Target, soluble inorganic pyrophosphatase from Mesangiospermae: MGFKVSKPIEQRVITDQPNMSGSSFPHVKLNERILSSMSQKSVAAHPWHDLEIGPGAPAVFNSVIEIGKGSKVKYELDKPSGLIKVNRVLYSSVVYPHNYGFIPRTICEDSDPMDVVVLMQEPVLTGSFLRARAIGLMPMIDQGERDDKIIAVCADDPEFRHYRDIKELPPHRLQEIRRFFEDYKKNENKKVAVEDFLPAEDAIKAIQYSMDLYASYIVECLRQ

Starting minibinder: MSDEKYKIMVYKLSDYTDEELKQILKNFLYGINTDYIIRRIEKIIVDEDGNFLIHLFVKKRRRR

All structures and binding effects reported here were computed rather than measured.

## Mutant 1

In the starting binder, the first baseline, p.Leu25Arg/p.Asn33His replaced a helix leucine lying against target Ile218 and Val219 and a loop asparagine without stable contacts. Predicted affinity decreased sharply, and both substitutions were discarded. No reliable pose emerged, possibly because that hydrophobic patch could not accommodate a charge.

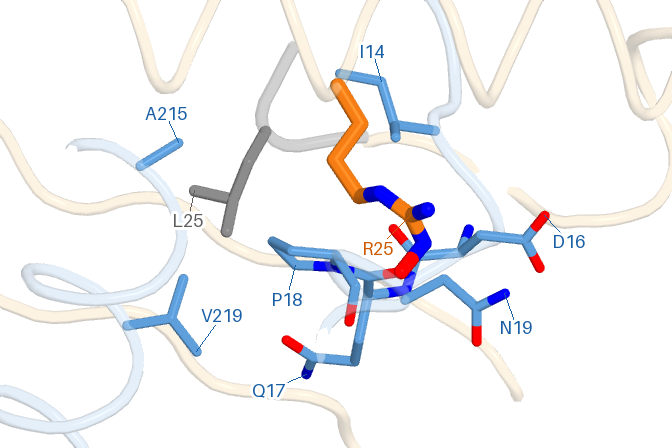
Binder p.Leu25Arg (old side chain gray, new orange) with target residues in blue, including Ala215 and Val219. In every panel, a dashed line is a polar contact in that particular model; the description keeps to bonds found in a majority of the models.

## Mutant 2

Within the binder helix, p.Leu21Val/p.Ile24Arg altered Leu21, which touched target Val219, and the noncontacting Ile24. The mutant greatly underperformed in silico and was dropped. It could not be placed reliably; valine may have been too short, or arginine may have disturbed the fold.

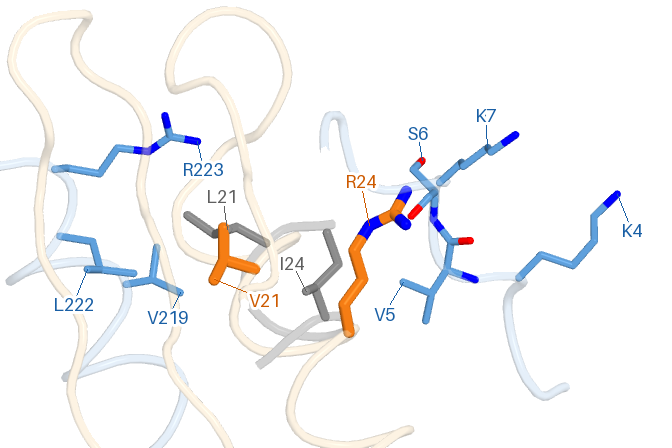
Binder p.Leu21Val/p.Ile24Arg overlaid on the baseline pose, with target Ser6, Val219 and Arg223.

## Mutant 3

Four helix residues changed in p.Leu21Val/p.Lys22Phe/p.Leu29Tyr/p.Tyr30Phe. Their target partners included Val219, Asp212, Tyr214 and Met211, respectively. The set was predicted to be very harmful and was rejected. Without a dependable pose the cause remained uncertain, although phenylalanine could not replace the salt bridge from binder Lys22 to target Asp212.

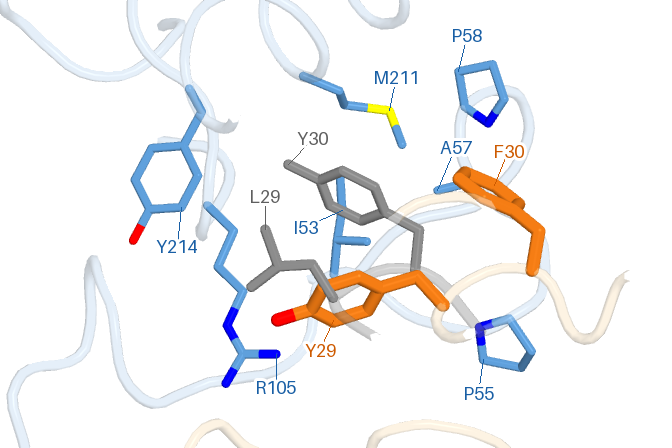
Binder p.Leu29Tyr/p.Tyr30Phe overlaid on the baseline pose, with target Ile53, Arg105, Met211 and Tyr214.

## Mutant 4

The set p.Leu25Ile/p.Asn27Asp/p.Tyr30Phe/p.Asn33Asp altered two noncontacting asparagines, the leucine on target Ile218 and Val219, and a tyrosine hydrogen-bonded to the backbone of target Arg105 and Met211. Predicted affinity was essentially unchanged, so the baseline stood. Binder Ile25 met target Ala215 and Ile218, while binder Phe30 stayed packed without those hydrogen bonds, suggesting they were dispensable.

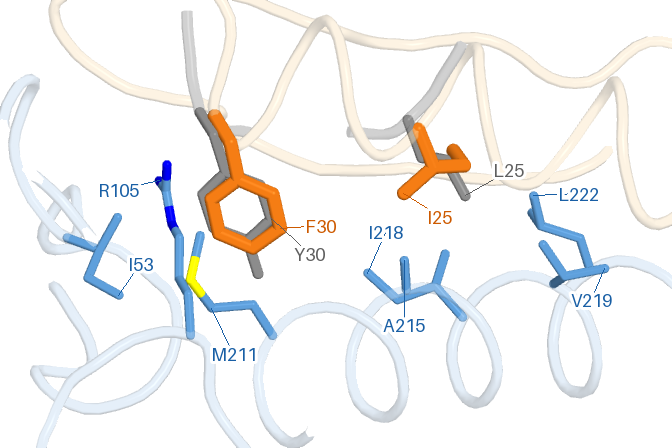
Binder p.Leu25Ile/p.Tyr30Phe with target Ile53, Arg105, Met211, Ala215 and Ile218.

## Mutant 5

In p.Lys5Glu/p.Ile8Val/p.Leu25Ala/p.Tyr30Phe, the same leucine and tyrosine changed alongside binder Lys5, which touched target Val13, and binder Ile8, backbone-paired with target Arg12. The modelled interface deteriorated, and nothing was kept. The binder shifted, its first strand lost pairing with target Arg12 and Ile14, and its Ala25 only grazed the target helix, probably for lack of bulk.

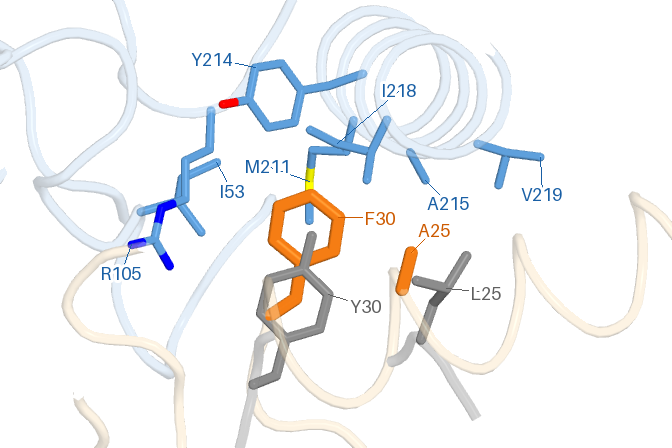
Binder p.Leu25Ala/p.Tyr30Phe with target Ile53, Met211, Ala215 and Ile218.

## Mutant 6

The substitutions p.Met9Glu/p.Leu25Ile/p.Arg40Tyr/p.Phe52Lys replaced a strand methionine on target Pro8 and Gln11, the leucine on target Ile218 and Val219, a noncontacting arginine, and a loop phenylalanine on target Leu222. Predicted affinity increased, and all four entered the baseline. Binder Glu9 hydrogen-bonded to target Gln11, and binder Lys52 to the backbone of target Leu222 and Gln224. The isoleucine rested on target Ala215 and Ile218, while the tyrosine made only faint contacts. The new polar bonds plausibly contributed, but no substitution was isolated.

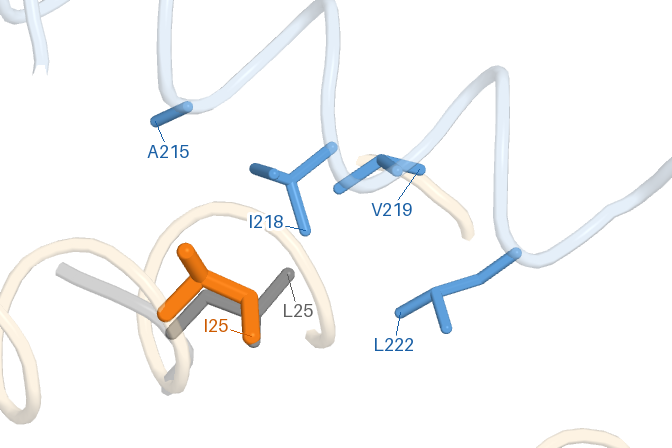
Binder p.Leu25Ile with target Ala215, Ile218, Val219 and Leu222.

## Mutant 7

With p.Lys7Trp/p.Ile41Val/p.Lys43Phe/p.Lys52Trp, the binder exchanged two strand lysines with little or no contact, an isoleucine on target Ile218, and the lysine bonded to the target's C-terminal backbone. The combination was expected to hurt and was set aside. Binder Phe43 reached target Ile218 and Leu222 in a shifted pose, apparently too little to offset lost packing at position 41 and lost hydrogen bonds at 52.

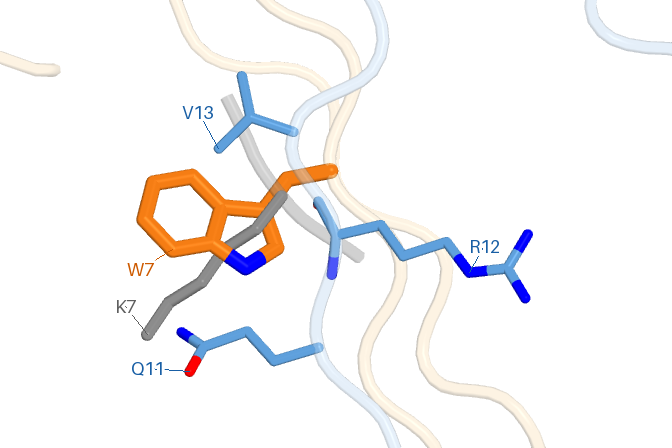
Binder p.Lys7Trp with target Gln11, Arg12 and Val13.

## Mutant 8

The pair p.Asp18Leu/p.Ile44Arg replaced a helix aspartate salt-bridged to target Arg223 and a strand isoleucine on target Leu222. It underperformed in silico and was not retained. The leucine still touched target Arg223, but the pose moved and that residue's hydrogen bonds to the binder loop disappeared. Lost charge pairing may explain this, though binder Arg44 also lost contact.

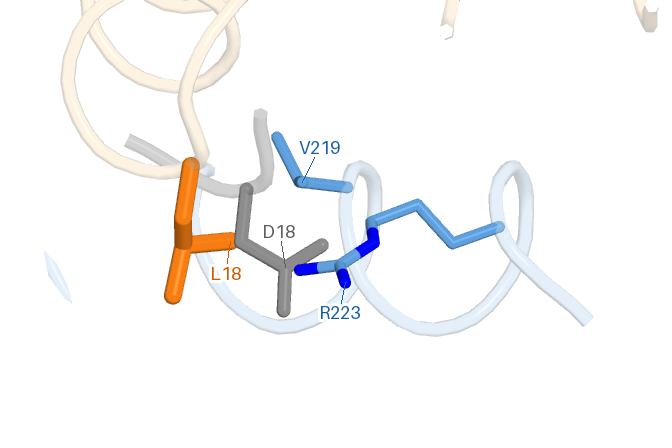
Binder p.Asp18Leu with target Val219 and Arg223.

## Mutant 9

In p.Lys7Glu/p.Ile45Glu, glutamates replaced a strand lysine grazing target residues 11–13 and a noncontacting loop isoleucine. The pair was predicted to be harmless but was not adopted. Binder Glu7 hydrogen-bonded to target Gln11, a gain perhaps cancelled by weaker contact between binder Arg39 and target Glu52.

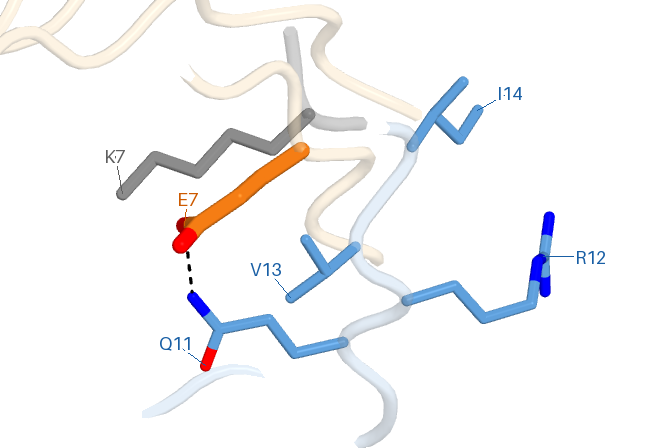
Binder p.Lys7Glu with target Gln11 through Ile14.

## Mutant 10

The set p.Asp15Pro/p.Ile37Leu/p.Arg39Val/p.Lys52Thr changed two marginal contacts, a strand arginine salt-bridged to target Glu52, and the lysine bonded to target Leu222 and Gln224. The modelled interface deteriorated severely, leaving the baseline in place. The pose shifted, and although binder Leu37 met target Glu52, positions 39 and 52 lost their polar bonds, a likely part of the cost.

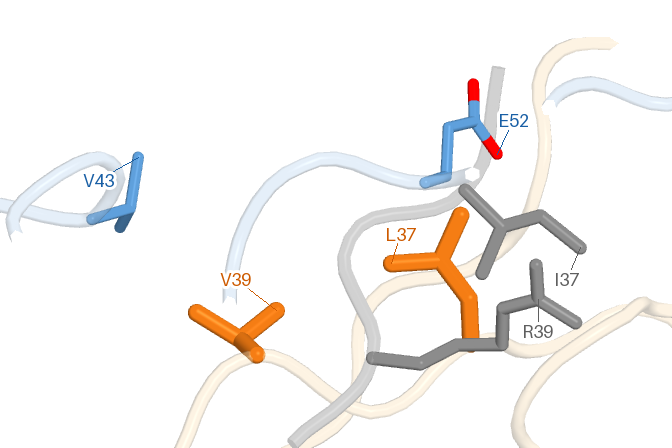
Binder p.Ile37Leu/p.Arg39Val with target Val43 and Glu52, the old binder overlaid on the new pose.

## Mutant 11

The substitutions p.Leu13Phe/p.Glu20Gln affected a loop leucine touching target Leu222 and backbone-bonded to target Arg223, plus a noncontacting helix glutamate. Predicted affinity decreased greatly, and neither was kept. Binder Phe13 still touched the leucine, but both it and binder Thr17 lost their bonds to the arginine, suggesting that the ring distorted the loop.

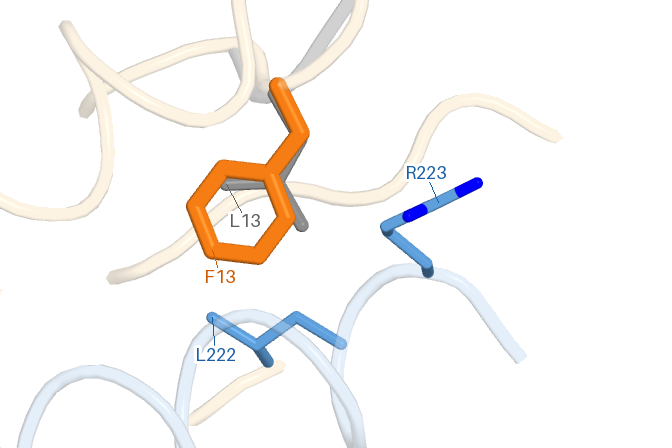
Binder p.Leu13Phe with target Leu222 and Arg223.

## Mutant 12

Across the binder's strands, p.Ile8Leu/p.Tyr11Phe/p.Ile41Val/p.Leu53Gln replaced residues contacting, respectively, target Arg12, Lys7 and Pro8, Ile218 and, faintly, Ile9. This was predicted to be harmful and was discarded. None of the new residues held a stable contact, and pairing with target Ile14 broke as the pose moved. Strand alignment may have depended on exact side-chain shape.

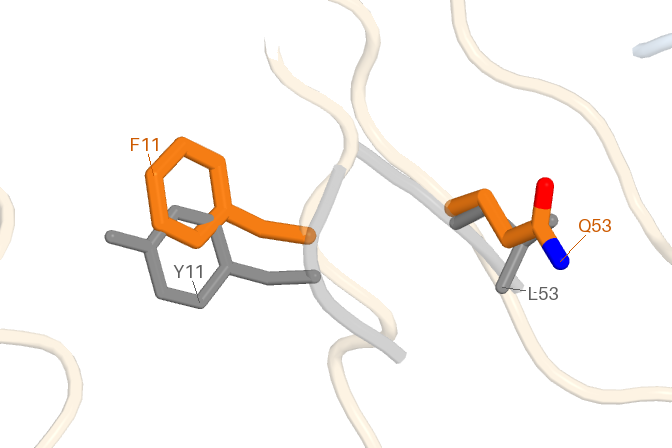
Binder p.Tyr11Phe/p.Leu53Gln, the old binder overlaid on the new pose, with no target residue near enough to draw.

## Mutant 13

The pair p.Tyr6Thr/p.Tyr30Arg replaced one tyrosine paired with target Ile14 and another seated against target Ile53, Arg105 and Met211. It underperformed badly in silico and was dropped. Binder Thr6 lost the pairing, and binder Arg30 moved to target Gly54, Pro55 and Ala57. A positive charge probably suited neither the hydrophobic site nor its arginine.

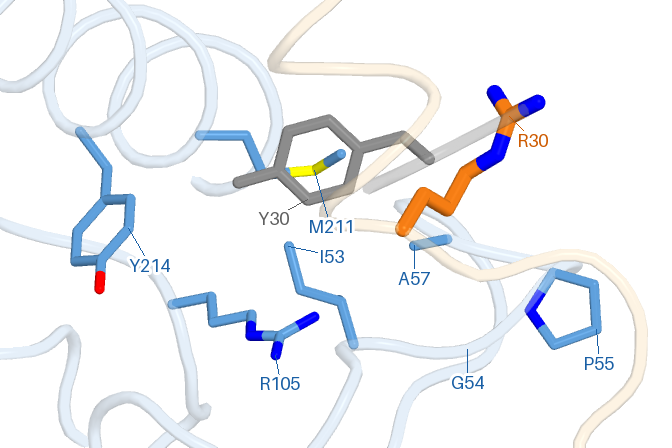
Binder p.Tyr30Arg with target Ile53, Gly54, Pro55, Ala57 and Arg105.

## Mutant 14

In p.Tyr6Leu/p.Tyr30Thr/p.Arg39Glu/p.Glu42Tyr, those tyrosines changed along with the arginine bridging to target Glu52 and a glutamate grazing target Lys41. The set was expected to hurt greatly and was rejected. Binder Leu6 preserved strand pairing, but Thr30 scarcely reached the target and Glu39 disengaged. Lost aromatic packing and repulsion from target Glu52 were plausible causes.

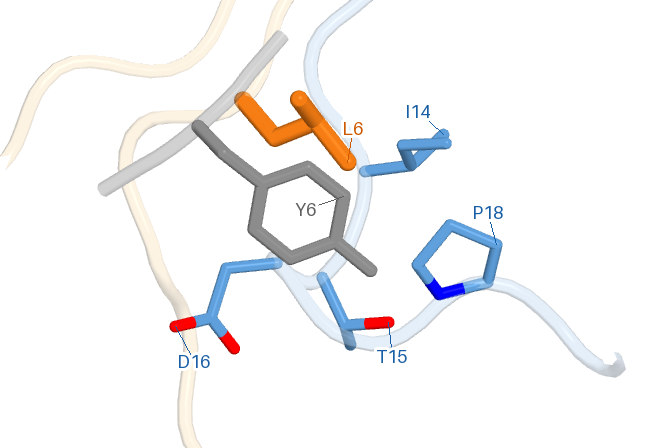
Binder p.Tyr6Leu with target Ile14, Thr15, Asp16 and Pro18.

## Mutant 15

Two binder aspartates changed in p.Asp15Leu/p.Asp18Gln, one brushing target Ile9 and the other salt-bridged to target Arg223. Predicted affinity decreased, and the baseline stayed. Binder Leu15 made no stable contact, Gln18 offered a hydrogen bond in place of the bridge, and the first strand loosened. As with leucine at position 18, the missing charge may have mattered.

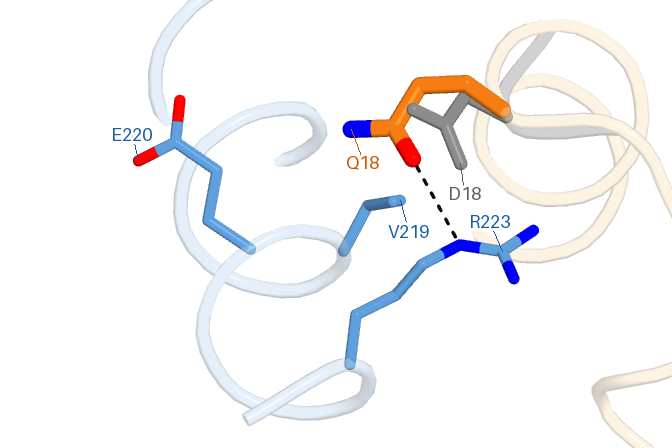
Binder p.Asp18Gln with target Val219, Glu220 and Arg223, the old binder overlaid on the new pose.

## Mutant 16

Where the binder helix ran into a loop, p.Phe28Tyr/p.Gly31Leu replaced two residues lacking stable target contacts. The modelled interface improved, and both joined the baseline. Binder Tyr28 remained unengaged, whereas Leu31 settled against target Pro55 and, as the pose adjusted, the backbone of binder Ile38 bonded to target Arg105. Covering the nonpolar proline ring probably helped, although the substitutions were not tested separately.

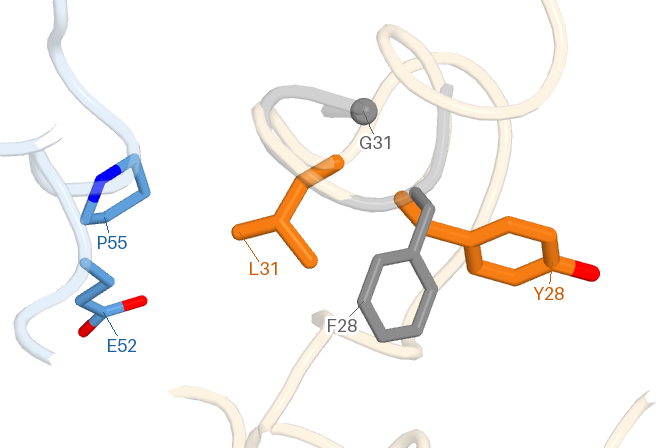
Binder p.Phe28Tyr/p.Gly31Leu with target Glu52 and Pro55.

## Mutant 17

The pair p.Tyr30Phe/p.Ile54Val trimmed the tyrosine bonded to target Arg105 and Met211 and a strand isoleucine on target Leu222. It performed about equally in silico and was not adopted. Despite a shifted pose, both residues kept their packing partners, again suggesting that the ring mattered more than its hydroxyl.

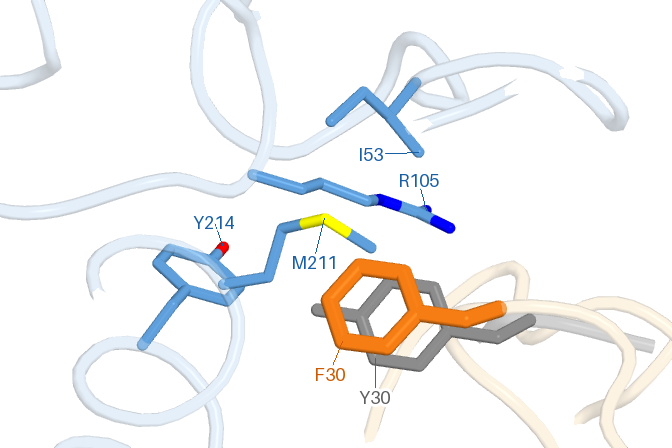
Binder p.Tyr30Phe with target Ile53, Arg105, Met211 and Tyr214.

## Mutant 18

In p.Ile8Gln/p.His55Tyr, the binder exchanged an isoleucine paired with target Arg12 and resting on target Ile14, and a histidine grazing that arginine. The change was predicted to be harmful and was discarded. Binder Gln8 kept the packing but lost the backbone bond, and Tyr55 was unengaged. Valine and leucine had also lost that bond, so isoleucine may have positioned the strand best.

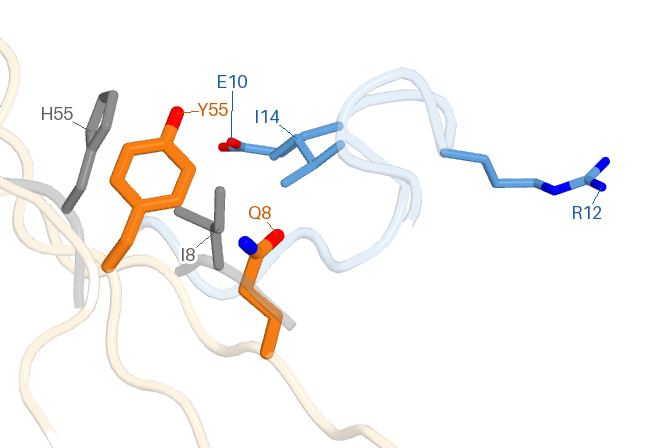
Binder p.Ile8Gln/p.His55Tyr with target Glu10, Arg12 and Ile14.

## Resulting design

Mutant 16, carrying p.Met9Glu/p.Leu25Ile/p.Phe28Tyr/p.Gly31Leu/p.Arg40Tyr/p.Phe52Lys, was the overall best. It far outperformed the start in silico, with a confidently modelled interface.

Final sequence: MSDEKYKIEVYKLSDYTDEELKQIIKNYLYLINTDYIIRYIEKIIVDEDGNKLIHLFVKKRRRR

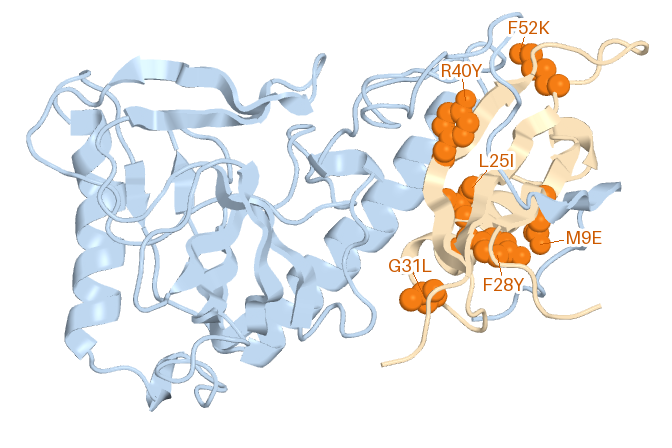
The final complex, with the target pale blue, the binder pale orange and side chains differing from the start as orange spheres.

The predictions favored a binder strand paired with target residues 9–14, carrying Tyr6, Ile8 and a hydrogen-bonding Glu9. Against the target's C-terminal helix, they favored medium aliphatic side chains at binder positions 13, 21 and 25, flanked by salt bridges from binder Asp18 to target Arg223 and from binder Lys22 and Lys26 to target Asp212. Near target Ile53 and Pro55, they favored an aromatic ring at binder position 30 and a hydrophobic residue at 31.

Mutants fared worse in silico when they placed arginine or a small residue at binder position 25 or 30, shortened Leu21, neutralized Asp18, enlarged Leu13 or replaced Ile8. The same held for replacing binder Arg39 or Lys52, although neither was a steady contact in the final model. Because every mutant combined substitutions, these preferences for individual positions remained inferences.